# Minibinder mutations against a bacterial polymerase beta nucleotidyltransferase domain-containing protein

The target was a bacterial polymerase beta nucleotidyltransferase domain-containing protein.

Target sequence: MEQLKNIAKKYGITLIYLFGSQAKNGVAYLYDRSYRVKKRSDLDIGVVFKNFPINAKEKIKIYEELYTDLALLFDPFEIDLIFLQEINPLLQLEAIKGFAIYVEDEIFQEDYEELVMKKAEDLRFKKREFDKEVLEARKDGYFEIEL

Starting binder: SKLFREFKAQRRAVLKKMQADIAAGDNKSLQKNIKEATRILKSYMKRVPDNDYAGFQLLSREELAGLTDQEEQEKTFFKLVYYFQRAVAEEEAQ

Folding the sequences together gives this model.
């Protein structure tokens, strides 16, 4: 998509993913604007920047402007824009299992996805170790739910 | 923050529903509410910096679909409560 490529270049974005329950519909809509959107859940759009905006004020500005551009491109979808580099690796893993609709550099994509998978695996290992501790506490009767 | 306050309220409400499901032995309702708790978490995680304890609460689509056994559901509930309490404590300490 020419519009998608122009948006990516404007913001220094190297990868764009569609993921979640609306991802297939979002891809279909990109290739056929007559495609009728039947569901109203959010379309998850994940982006990866070449140079992640570290400054909080700059990040907010970029988010608002990029959101507006993508919302216009994907109208009438409700979109959910996510800066993948700042979120939990397990959620990044869900994104890379979706559809890569913009790839500036396939080598970068392979490296990024490999890193995400490694980080997610490391986090799942940590989780398994903590789960053992938690479940031992349950077994010992040291469990009281205070909600 | 308002976002964190809303997350806590939504999560606490679903945890109370799960607790009631366990007391009633309602496995189908419990599975549904575990899925809802995961949905609430994902919505929150999309907007906040990485937090290991929040990430520990995340269940994959495959894990949720396979979570039909009562003992595994109760273990999952226990873990979700534990990690939720830890995530709230860390956030409030900042």

All structures and binding outcomes here were computed, and none was measured.

## Q to N at position 19

Mutating Q to N at position 19 was predicted to make binding much weaker than in the template, the best design so far. In helix 1, binder Q19 had only grazed target I145 and L147. With the shorter amide, no reliable pose emerged, a larger effect than such light contact explained.

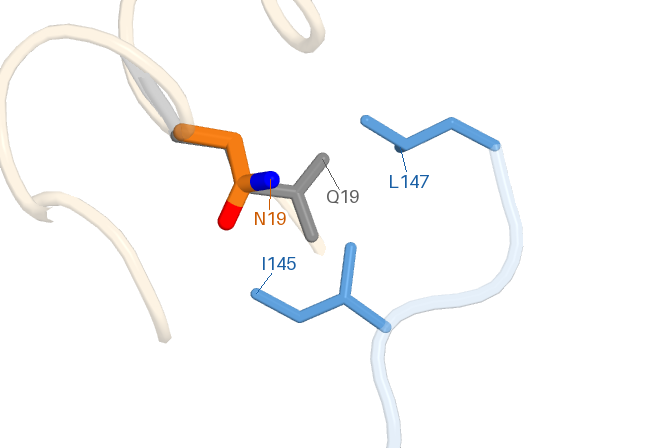
Q to N at position 19 on the template's pose, near target I145 and L147, with the old side chain gray, the new one orange and target residues blue. Dashes in these pictures mark polar contacts in a single prediction; the text follows the consensus of the predictions, so the two can differ.

## S to T at position 60

Changing S to T at position 60 appeared to boost predicted binding. Binder S60, in helix 3, had made no lasting contact, whereas threonine rested against target K127, plausibly through its extra methyl group. Although binder K46 lost its salt bridge to target D80, this variant became the template.

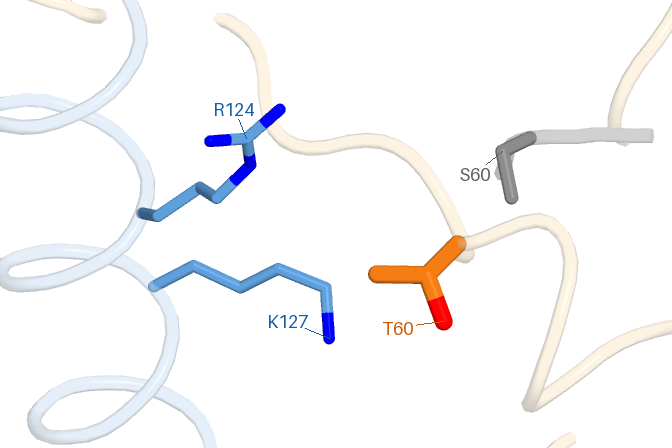
S to T at position 60, with target R124 and K127.

## S to A at position 29

With S to A at position 29, the binder was predicted to bind far more weakly than the template. It could not be placed with confidence, yet binder S29, in helix 2, had no regular target partner. The contacts left this result unexplained.

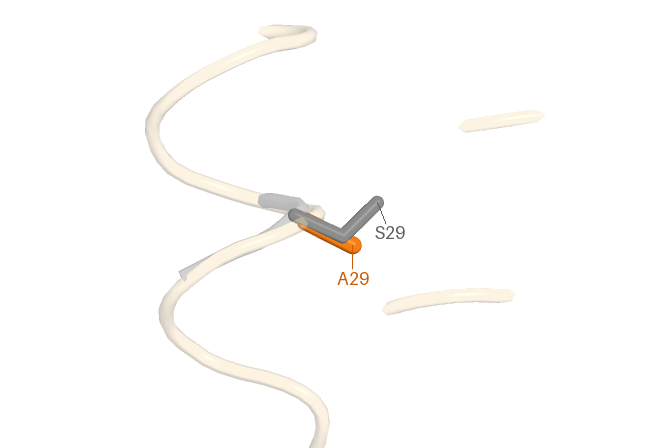
S to A at position 29 on the template's pose, with no target residue nearby.

## L to P at position 67

For the variant with L to P at position 67, predicted binding strength shrank sharply. Binder L67 lay in a loop without steadily touching the target, and the variant had no dependable pose. Proline restricts the backbone, so it may have disturbed the connection between helices 3 and 4.

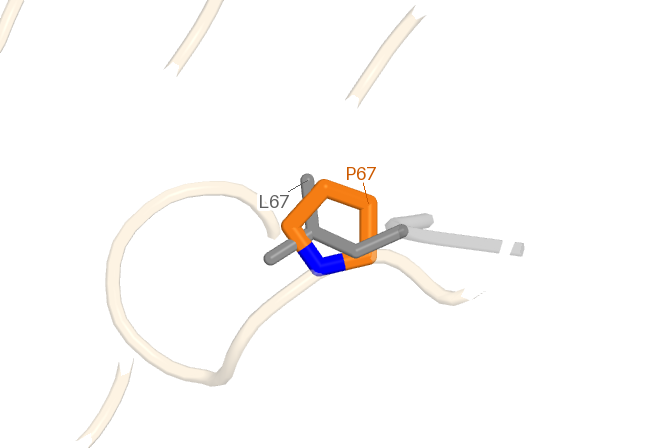
L to P at position 67 on the template's pose, with no target residue in range.

## S to A at position 29, Y to I at position 44, A to P at position 87

A variant combining S to A at position 29, Y to I at position 44 and A to P at position 87 was expected to bind much more weakly than the template. None of the original residues had engaged the target consistently, and no credible complex resulted. Proline could have disrupted helix 4, but A29 alone had already caused a large setback.

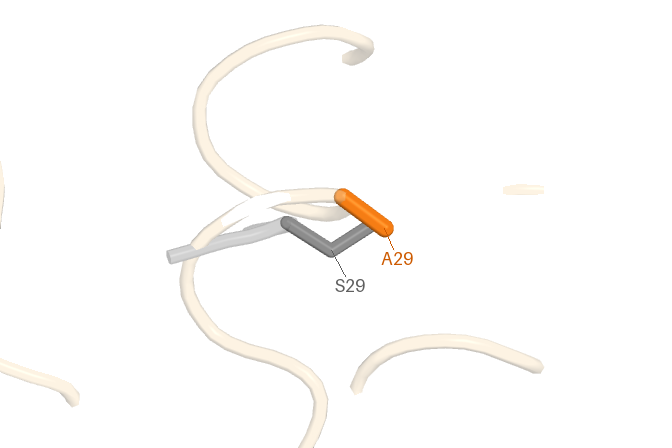
S to A at position 29 in the combined variant, with no target residue close by.

## K to Y at position 79

What K to Y at position 79 did was greatly reduce predicted binding. In helix 4, binder K79 had formed a salt bridge with target D131 and lain against L135, near the like charge of target K127. The variant gave no trustworthy pose, so lost charge and added ring bulk both remained possible causes.

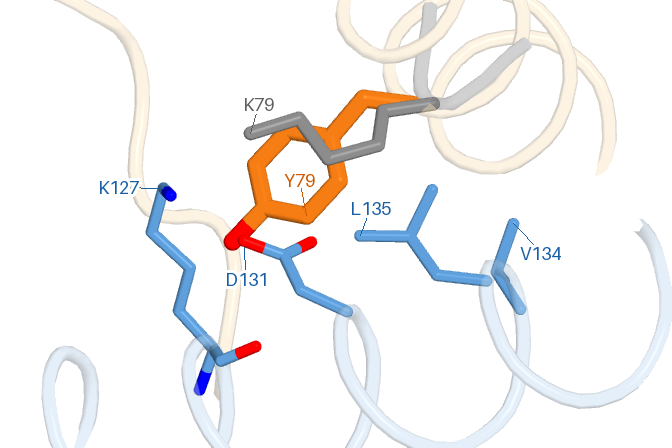
K to Y at position 79 on the template's pose, with target K127, D131, V134 and L135.

## Q to M at position 57

Introducing Q to M at position 57 was predicted to make binding much tighter, and this variant became the template. Binder Q57, in helix 3, had leaned on target K127, while methionine kept no steady contact and the pose shifted.

Binder D52 gained a salt bridge to target K126 and packing against L123, and binder R12 met target L147. In exchange, binder E74, K75 and F77 lost their respective contacts with target R138, L135 and I145. The benefit probably came from this reseating of the binder.

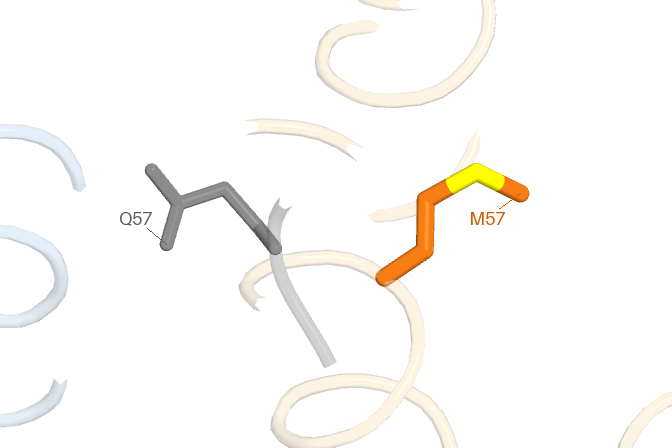
Q to M at position 57, with the old binder laid onto the new pose and no target residue nearby.

## R to Q at position 11, S to A at position 29, A to L at position 87

Together, R to Q at position 11, S to A at position 29 and A to L at position 87 appeared to improve predicted binding, and all three entered the template. None of these positions held a target contact before or after, and binder Q19 lost its packing against target L147, so the interface did not explain the gain. No single mutation could be credited, but A29, harmful earlier, was tolerated in this setting.

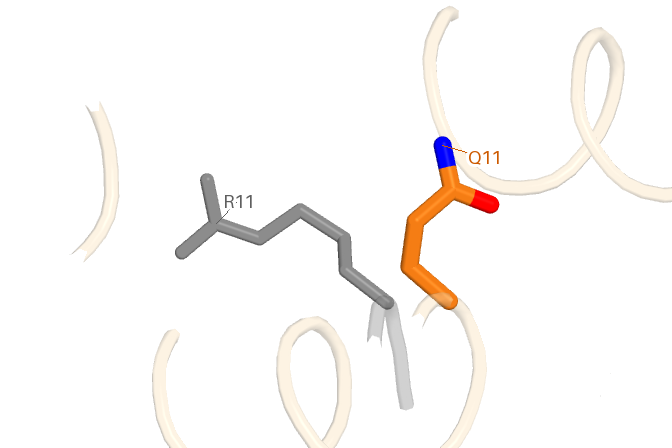
R to Q at position 11, with no target residue close enough to draw.

## D to N at position 52, L to F at position 59, E to D at position 74

The next variant carried D to N at position 52, L to F at position 59 and E to D at position 74. It was modelled as binding far more weakly than the template.

Binder N52 still touched target L123 but, being neutral, lost the salt bridge to K126. Binder L59 had nestled among target L90, R124 and K127, contacts that the larger phenylalanine did not keep. Either acid at position 74 only brushed target R138, and binder F77 lost target L147. The changes at 52 and 59 seemed the likeliest causes, though neither was isolated.

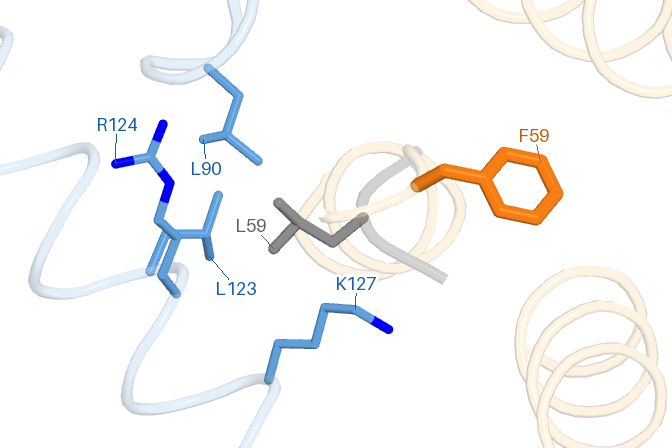
L to F at position 59, with target L90, L123, R124 and K127.

## R to V at position 12

For the variant with R to V at position 12, predicted binding strength persisted at about the same level. The long side chain of binder R12, in helix 1, had lain against target L147, which valine scarcely reached. That contact seemed dispensable, though the template kept R12.

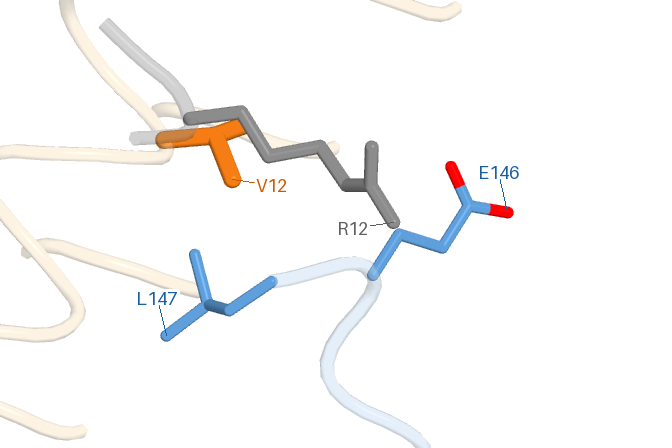
R to V at position 12, with target E146 and L147.

## K to L at position 79

The variant with K to L at position 79 was expected to bind about as tightly as the template, and was not adopted. Leucine gave up the salt bridge to target D131 but removed the like charge near K127 and packed against D131, V134 and L135. Binder T60 gained a hydrogen bond to target K127, binder E62 a salt bridge to target R124, and binder K75 contact with target L135.

These changes may have balanced out. They also suggested that tyrosine's problem had been shape more than lost charge, although it was tried on an earlier template.

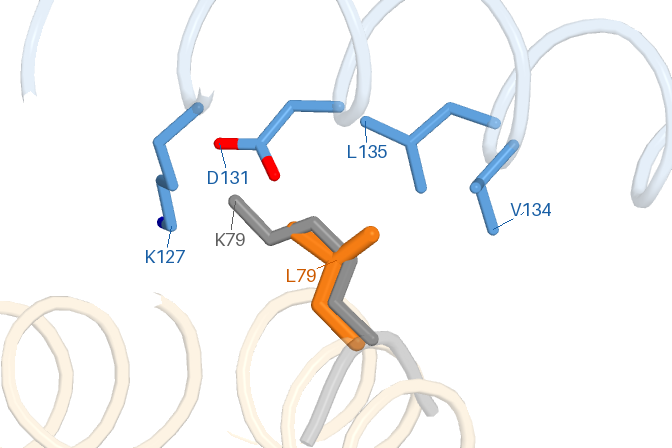
K to L at position 79, with target K127, D131, V134 and L135.

## Y to R at position 82

In essence, Y to R at position 82 left predicted binding as it was, and the template kept tyrosine. In helix 4, its ring had covered target V134 and F143, while arginine retained only V134. A new hydrogen bond from binder Y83 to the backbone of target F130 and a salt bridge from binder R86 to target E133 may have compensated.

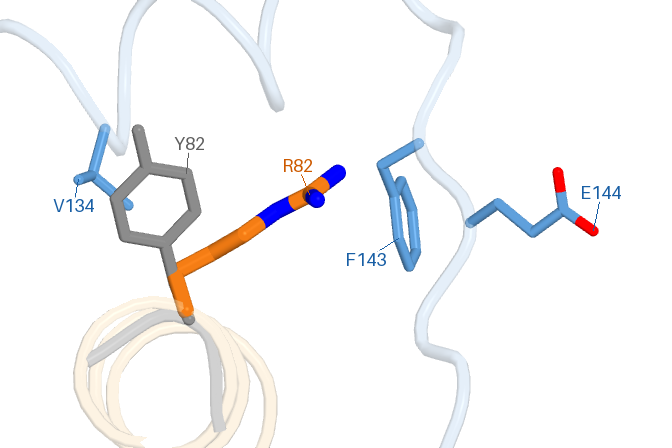
Y to R at position 82, with target V134, F143 and E144.

## R to K at position 12, K to R at position 46, F to Q at position 56

Adding R to K at position 12, K to R at position 46 and F to Q at position 56 was predicted to make binding much weaker. Binder K12 still met target L147. In helix 2, R46 paired with target D80 as well as D44, but lost L91. In helix 3, F56 had spanned target L123, K126, K127 and F130, whereas glutamine reached only the last two.

Elsewhere, binder N51 lost its backbone hydrogen bond to target N88, among other losses, while gains included a hydrogen bond from binder Y53 to target E133. Removing the broad aromatic contact was a plausible cause, but it was not tested alone.

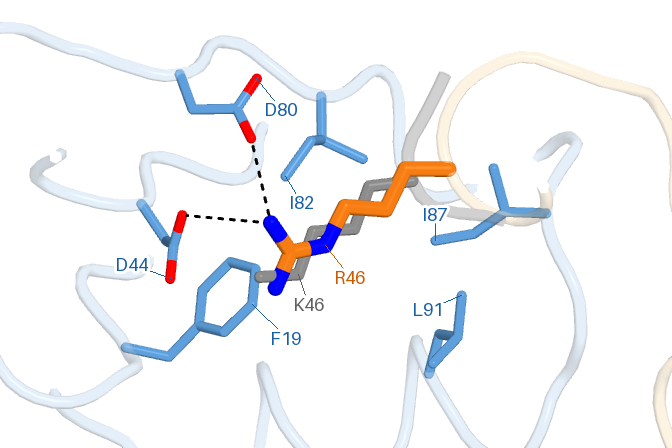
K to R at position 46, with target F19, D44, D80, I82, I87 and L91.

## L to G at position 58, E to D at position 63, Y to I at position 82

Combining L to G at position 58, E to D at position 63 and Y to I at position 82 appeared to compromise predicted binding severely. Binder L58 had touched target L90, binder E63 had paired with target K127, and binder Y82 had covered target V134 and F143. No reliable pose remained. Glycine removes packing surface and tends to destabilize helices, aspartate has less reach, and isoleucine lacks the ring, so any of them could have contributed.

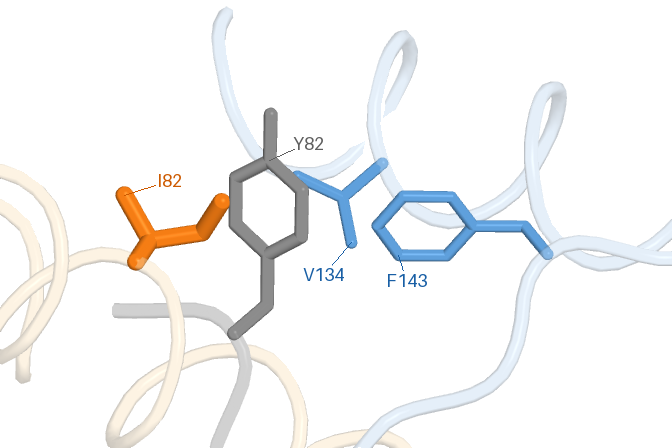
Y to I at position 82 on the template's pose, with target V134 and F143.

## T to S at position 60, K to E at position 75, K to L at position 79

With T to S at position 60, K to E at position 75 and K to L at position 79, the binder was computed to bind more weakly than the template. Serine lost threonine's faint contact with target K127. Binder E75 settled against target L135, which lysine had only skimmed, and L79 again traded its salt bridge for packing against target V134.

Meanwhile, binder Y53 lost target F130, and binder L59 lost target L90 and R124. Since L79 alone had been neutral, the other mutations or the combination probably loosened helix 3's hold.

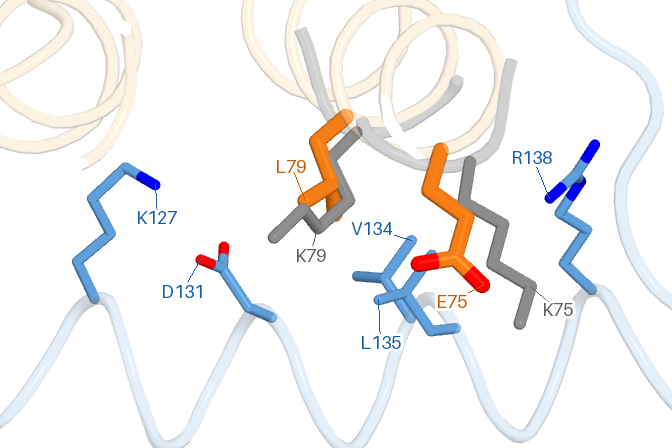
K to L at position 79 and K to E at position 75, with target K127, D131, V134, L135 and R138.

## The resulting design

The best design carried R to Q at position 11, S to A at position 29, Q to M at position 57, S to T at position 60 and A to L at position 87. It had a confidently modelled interface and was predicted to bind far better than the starting binder.

Final sequence: SKLFREFKAQQRAVLKKMQADIAAGDNKALQKNIKEATRILKSYMKRVPDNDYAGFMLLTREELAGLTDQEEQEKTFFKLVYYFQRLVAEEEAQ

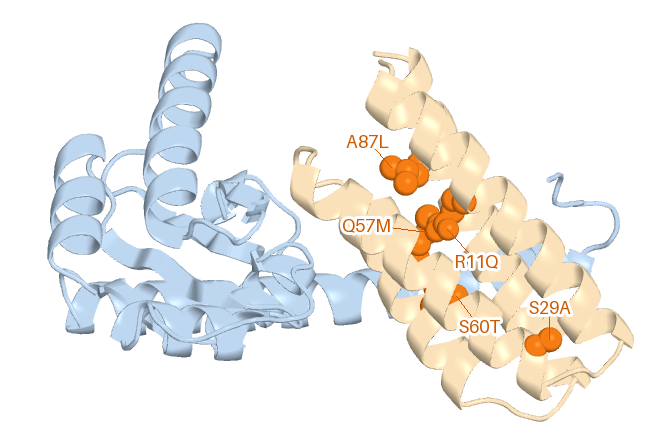
The whole final complex, with the target pale blue, the binder pale orange and the mutated side chains as orange spheres.

## What the predictions favored

The favored helix 3 placed aromatic Y53 and F56 and aliphatic L58 and L59 against the target surface around L90, L123 and F130. Acidic binder residues D52 and E63 paired with target K126 and K127. Binder M57 and T60 each helped despite little final contact.

In helix 4, hydrophobic F77, F78, V81, Y82 and Y83 covered target F130, V134 and the tail from F143 to L147. In helix 2, basic K42, K46 and R47 met target E94, D44 and D80, while the binder's D50 and N51 hydrogen-bonded to target N88. Most of these contacts were never tested singly.

The predictions tolerated valine at binder position 12, leucine at 79 and arginine at 82. They disfavored asparagine at 19, proline at 67, tyrosine at 79, and combinations that eroded helix 3's packing or charge pairs. Positions without target contacts were not automatically safe to change, and their effects could depend on the surrounding sequence.